# An antibody interface on a Cro/C1-type helix-turn-helix protein

A tryptophan, with its broad indole ring, stands out among the charged and polar residues of the site studied here. It belongs to a Cro/C1-type helix-turn-helix DNA-binding domain-containing protein from Sphingobacteriaceae, possibly shown as a single domain. The binder was an antibody Fv. All structures and binding effects were predicted by computation, and none was measured in a laboratory.

Target sequence: MPPQYIDRDSLSKVREKLWAASQNKGITLEDIQDRTNFSYSQVYRIVRGKNNISVSHVMEVCRALELQPSQVFNFDIEIPKFSPLRKDLKGNSSKKK

Starting design: VH: EVQLVESGGGLVQPGGSLRLSCAASGFTISKADMHWVRQAPGKGLEWVGWIQSGEDETDYADSVKGRFTISADTSKNTAYLQMNSLRAEDTAVYYCARLKLALDYWGQGTLVTVSS VL: DIQMTQSPSSLSASVGDRVTITCRASQDILSVVAWYQQKPGKAPKLLIYSASRLQSGVPSRFSGSGSGTDFTLTISSLQPEDFATYYCQQGLILPLTFGQGTKVEIK

Numbering runs sequentially along each chain rather than following an antibody scheme. Binder residues are marked heavy or light, and unmarked residues belong to the target.

In the starting model, the light chain lay along the helix running from Glu16 to Lys25. The third heavy-chain loop reached Trp19, Gln23 and Glu30, while the first two faced Tyr40, Ser41, Tyr44, Arg45 and Arg48. Each trial was built on and compared with the baseline, the best design up to that point.

## Arg45 and the helix from Glu16 to Asn24

The first trial changed heavy glutamate 55 to methionine and light leucine 92 to asparagine, and was predicted to impair binding. The glutamate had formed a hydrogen bond with Ser41 and a salt bridge with Arg45. Methionine stayed against these residues but made neither bond. Light Asn92 only grazed Glu16, where leucine had rested firmly. Either loss could have been responsible.

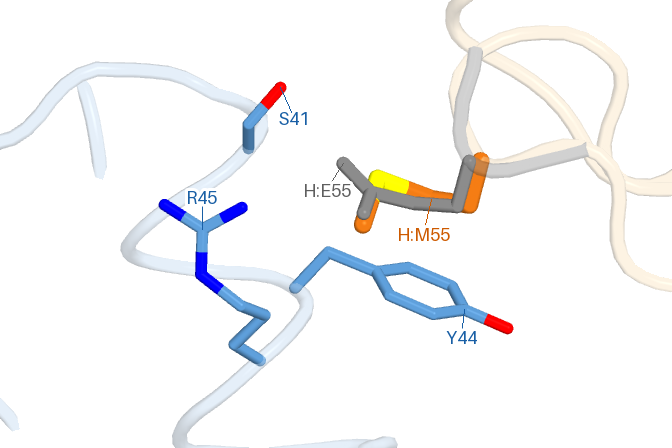
Heavy glutamate 55 to methionine beside Ser41, Tyr44 and Arg45, with the old side chain gray, the new one orange and the target's residues blue. Throughout, dashed lines are the polar contacts of just the one model drawn; the text follows the consensus of the predictions, so the two can differ.

Light serine 31 to aspartate, combined with light leucine 92 to alanine, was expected to give a much weaker binder. No reliable complex emerged, so the cause can only be inferred. Alanine would remove most of the side chain that had covered Glu16, and aspartate would bring a negative charge near Asn24.

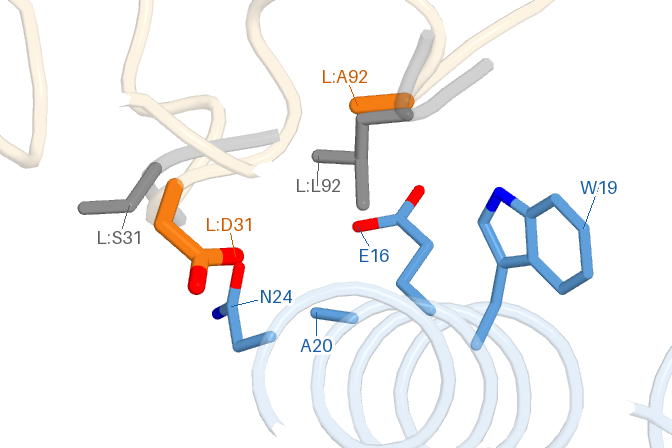
Light leucine 92 to alanine and light serine 31 to aspartate, laid onto the earlier design's pose near Glu16, Trp19, Ala20 and Asn24.

Changing light serine 31 to asparagine and light isoleucine 93 to threonine was computed to be unfavorable. Light Asn31 lay closer against Asn24 than serine had, and light Thr93 still met Glu16. The contacts did not explain the decline, although threonine offers less nonpolar surface than isoleucine.

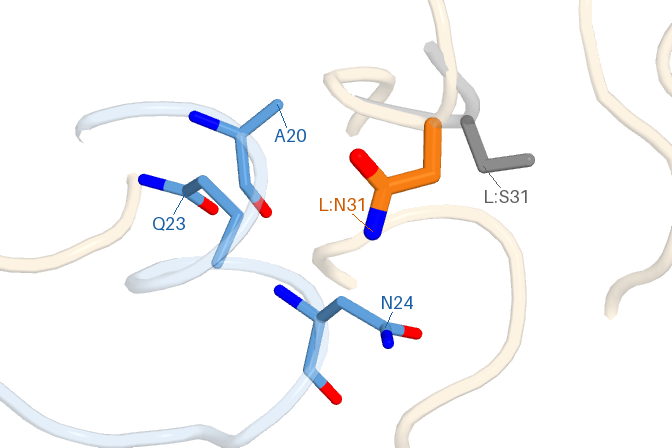
Light serine 31 to asparagine, with Ala20, Gln23 and Asn24.

Heavy glutamate 57 to valine with light leucine 92 to isoleucine left predicted binding about the same. The glutamate had only brushed Tyr44, so little was lost when valine made no lasting contact. Light Ile92 covered Glu16 as leucine had, suggesting that either branched hydrocarbon suited the position. The baseline was retained.

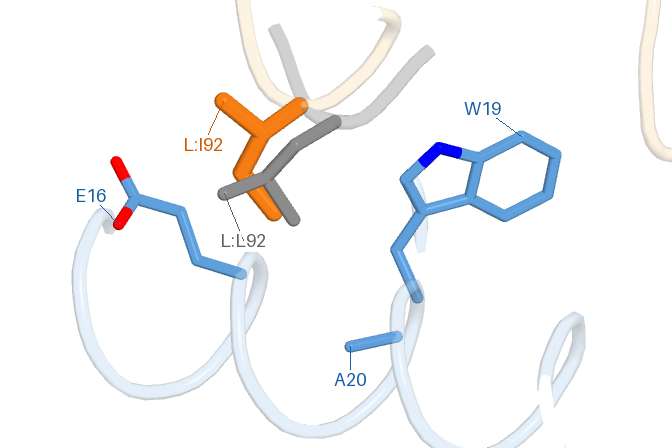
Light leucine 92 to isoleucine, with Glu16, Trp19 and Ala20.

The next trial, light leucine 30 to isoleucine and light serine 31 to histidine, was computed to be roughly neutral. Light Ile30 stayed against Ala20 but lost a backbone hydrogen bond to Asn24. Meanwhile, light His31 settled against both residues, and light Ser50 gained a hydrogen bond to the Asn24 backbone. These shifts may have offset one another.

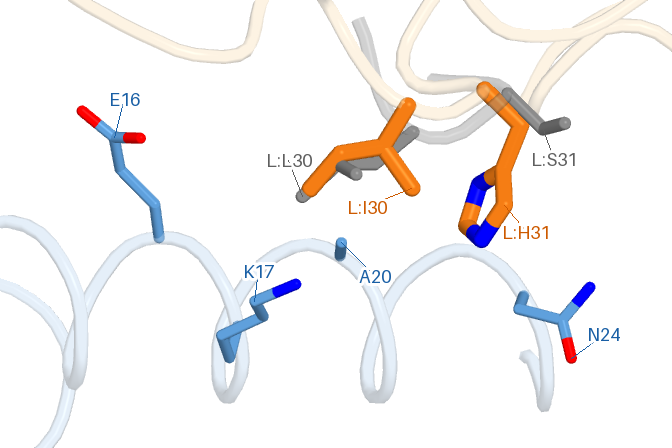
Light leucine 30 to isoleucine and light serine 31 to histidine, with Glu16, Lys17, Ala20 and Asn24.

Light leucine 30 to isoleucine, now paired with light leucine 92 to glutamate, was predicted to impair binding severely. The variant could not be placed on the target with confidence. Because light Ile30 had just been tolerated, suspicion fell on the glutamate, which replaced a nonpolar neighbor of Glu16 with a like charge. The starting design remained the baseline.

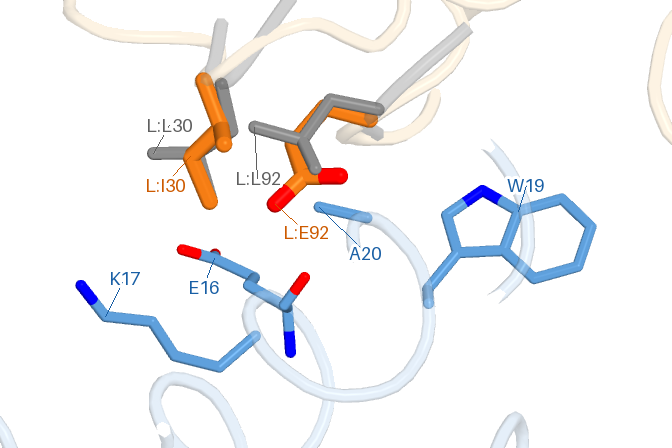
Light leucine 92 to glutamate and light leucine 30 to isoleucine, with Glu16, Lys17, Trp19 and Ala20.

## Around Gln23 and Trp19

Light serine 31 to asparagine, together with light serine 50 to glycine, was predicted to improve binding greatly. Light Asn31 only skimmed Asn24, as serine had. Light Gly50 gave up the serine's hydrogen bond to the Gln23 backbone, while light Arg53 gained contact with Gly26. Removing a side chain may have let this loop settle against the end of the helix, although no variant tested glycine alone. Both substitutions entered the baseline.

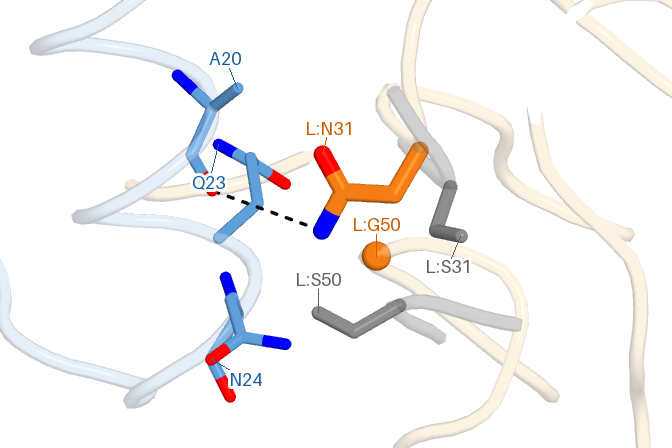
Light serine 50 to glycine and light serine 31 to asparagine, with Ala20, Gln23 and Asn24.

With heavy leucine 99 to phenylalanine and light glycine 50 to proline, the design was expected to be a far weaker binder. Its position on the target was uncertain. Heavy Leu99 had rested against Trp19, where a larger, rigid ring might not fit, and proline could have distorted the loop beside Gln23. The two effects could not be separated.

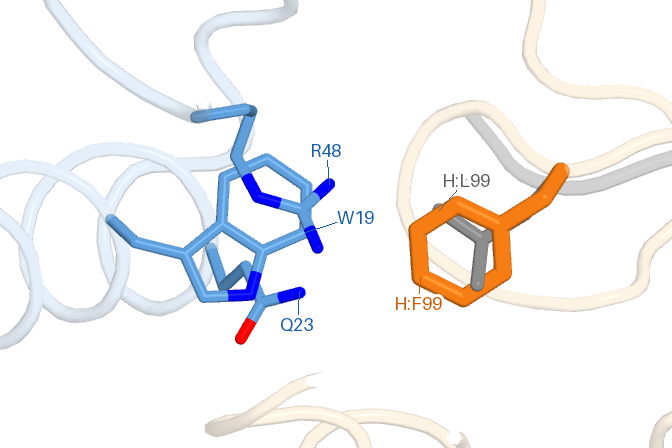
Heavy leucine 99 to phenylalanine, with Trp19, Gln23 and Arg48.

Light leucine 30 to isoleucine and light valine 32 to methionine were together computed to be unfavorable. Isoleucine preserved the contacts with Glu16 and Ala20. Methionine kept the valine's hold on Ala20 and Gln23 and also reached Trp19, but heavy Trp50 lost Tyr44 and light Ile93 lost Glu16. The longer side chain may have nudged the target away from other parts of the binder.

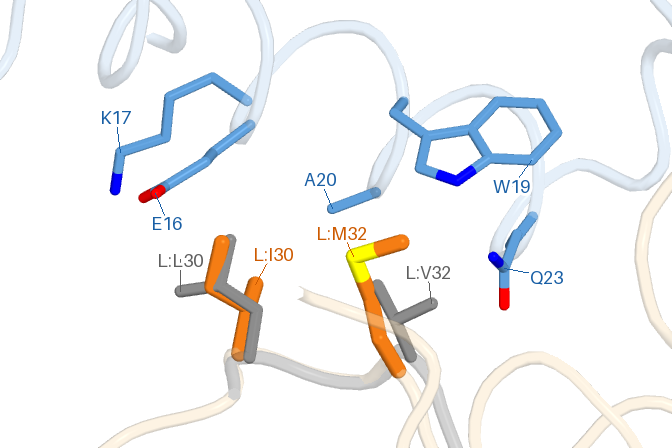
Light valine 32 to methionine and light leucine 30 to isoleucine, with Glu16, Lys17, Trp19, Ala20 and Gln23.

## The heavy chain at Tyr44, Tyr40 and Glu30

Heavy aspartate 33 to methionine, with light glutamine 55 to glutamate, was expected to make a stronger binder. The aspartate's salt bridge with Arg48 gave way to methionine lying against Tyr44. Heavy Glu57 gained a hydrogen bond to that tyrosine, and light Asn31 moved against Ala20, bonding to its backbone. Light residue 55 made no stable contact in either form. Covering the aromatic ring was therefore the more direct explanation, though it was not isolated. Both substitutions were carried forward.

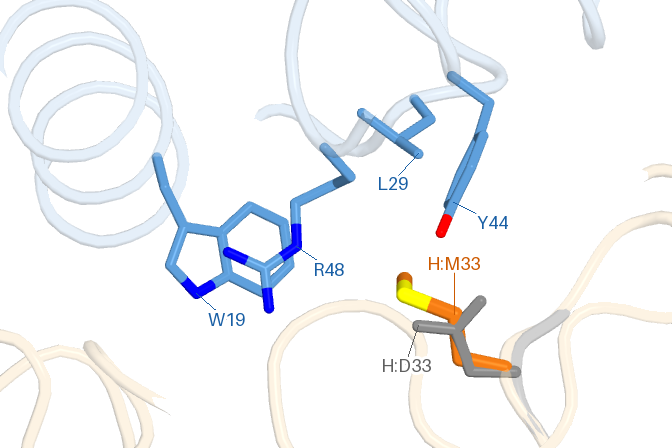
Heavy aspartate 33 to methionine, with Trp19, Leu29, Tyr44 and Arg48.

Predicted binding hardly changed with heavy lysine 31 to tyrosine and light asparagine 31 to lysine. Heavy Tyr31 lay against Tyr40 as lysine had and kept the hydrogen bond to it, which came from the binder's backbone and so needed no particular side chain. Light Lys31 lost the Ala20 contacts with no evident net cost. Neither substitution was kept.

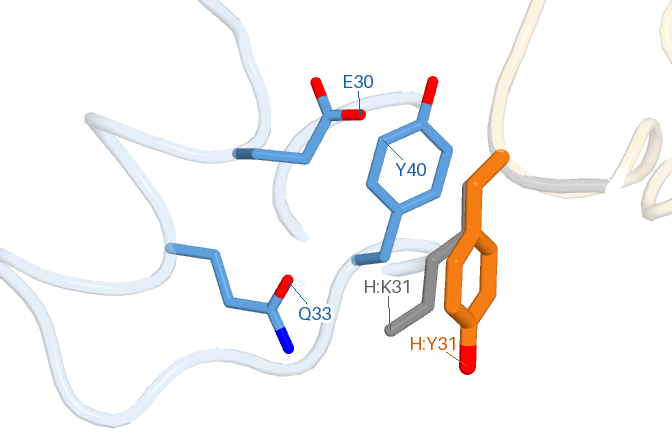
Heavy lysine 31 to tyrosine, with Glu30, Gln33 and Tyr40.

Heavy lysine 100 to valine and light asparagine 31 to glutamine were computed to be about neutral. The salt bridge with Glu30 disappeared, and valine leaned on Thr28 instead. Light Gln31 also let go of Ala20. Salt bridges must compete with water, which may explain why a small nonpolar contact could stand in for this one. The baseline was unchanged.

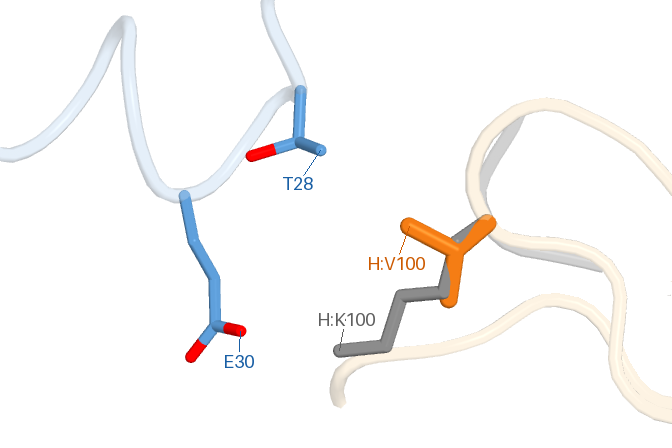
Heavy lysine 100 to valine, with Thr28 and Glu30.

## The two ends of the Glu16 to Lys25 helix

Light glycine 50 to serine with light arginine 53 to lysine was predicted to impair binding sharply. Serine restored the hydrogen bond to the Gln23 backbone. Lysine kept the bond to the Asn24 backbone but lost the arginine's contacts with Lys25 and Gly26, and light Asn31 slipped off Ala20. The regained bond apparently could not make up for a poorer fit around the helix end.

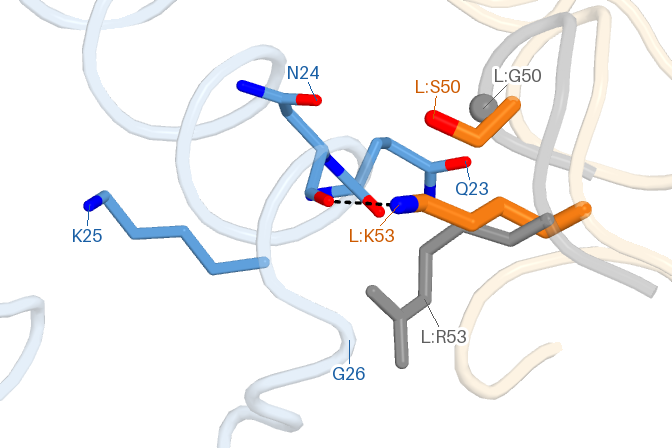
Light arginine 53 to lysine and light glycine 50 to serine, with Gln23, Asn24, Lys25 and Gly26.

Light glycine 50 to tyrosine and light arginine 53 to leucine were computed to be highly unfavorable. No dependable binding arrangement was found. Tyrosine probably crowded Gln23, while a leucine side chain could not reproduce the arginine's hydrogen bond to the Asn24 backbone.

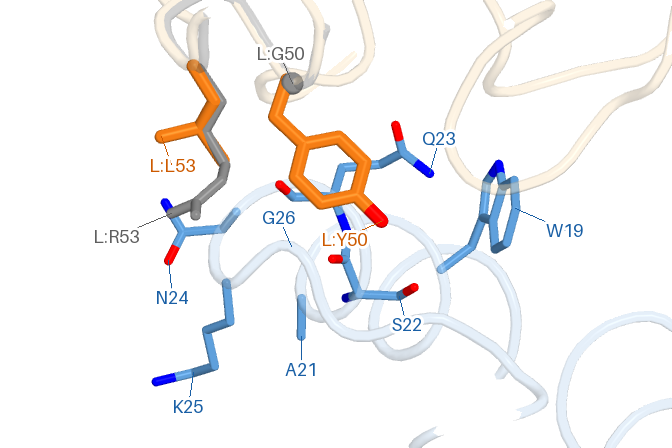
Light arginine 53 to leucine and light glycine 50 to tyrosine, laid onto the earlier design's pose beside Trp19 and Ala21 through Gly26.

Heavy serine 30 to lysine with light isoleucine 93 to leucine made little difference to predicted binding. Heavy residue 30 remained at the fringe of Tyr40. Light Leu93 met Glu16 more fully than isoleucine had, but this brought no clear benefit, and the baseline stood.

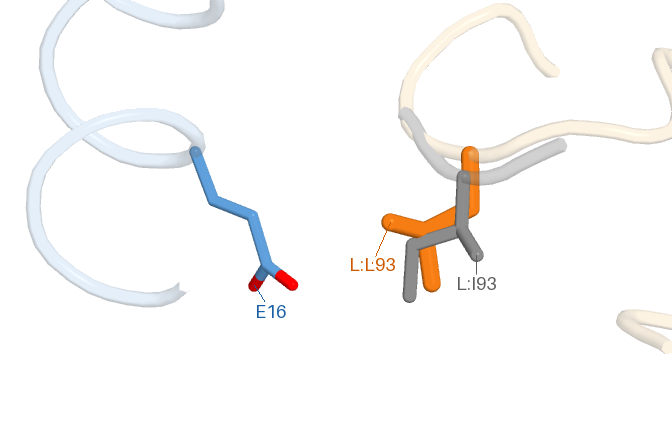
Light isoleucine 93 to leucine beside Glu16.

## What the target asks of a binder

The best design carried heavy aspartate 33 to methionine, light serine 31 to asparagine, light serine 50 to glycine and light glutamine 55 to glutamate. Its interface was modelled with confidence, and it was expected to be a much stronger binder than the starting design.

Final design: VH: EVQLVESGGGLVQPGGSLRLSCAASGFTISKAMMHWVRQAPGKGLEWVGWIQSGEDETDYADSVKGRFTISADTSKNTAYLQMNSLRAEDTAVYYCARLKLALDYWGQGTLVTVSS VL: DIQMTQSPSSLSASVGDRVTITCRASQDILNVVAWYQQKPGKAPKLLIYGASRLESGVPSRFSGSGSGTDFTLTISSLQPEDFATYYCQQGLILPLTFGQGTKVEIK

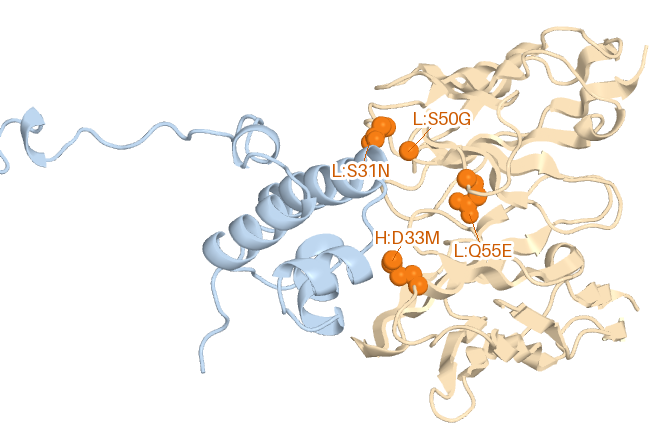
The whole final complex, with the target pale blue, the binder pale orange and side chains that differ from the start as orange spheres.

Because substitutions came in pairs, these preferences remain inferences. Along the Trp19 helix, the predictions favored moderate nonpolar side chains: leucine at heavy 99, valine at light 32, and leucine or isoleucine at light 30 and 92. At the helix end, they favored glycine at light 50 with arginine at light 53, reaching the Asn24 backbone, Lys25 and Gly26. On the other side of the site, they favored methionine at heavy 33 against Tyr44 and glutamate at heavy 55 bonding to Ser41 and Arg45. Backbone hydrogen bonds from heavy Leu101 to Gln23 and light Gly91 to Trp19 were present in both the starting and final designs, but those positions were never varied.

Heavy 30, 31 and 100 appeared tolerant, and light 31 accepted several polar side chains. The predictions argued against acidic residues at light 31 or 92, alanine or asparagine at light 92, and extra bulk at heavy 99 or light 32. They also argued against giving up the pairing of light Gly50 and light Arg53.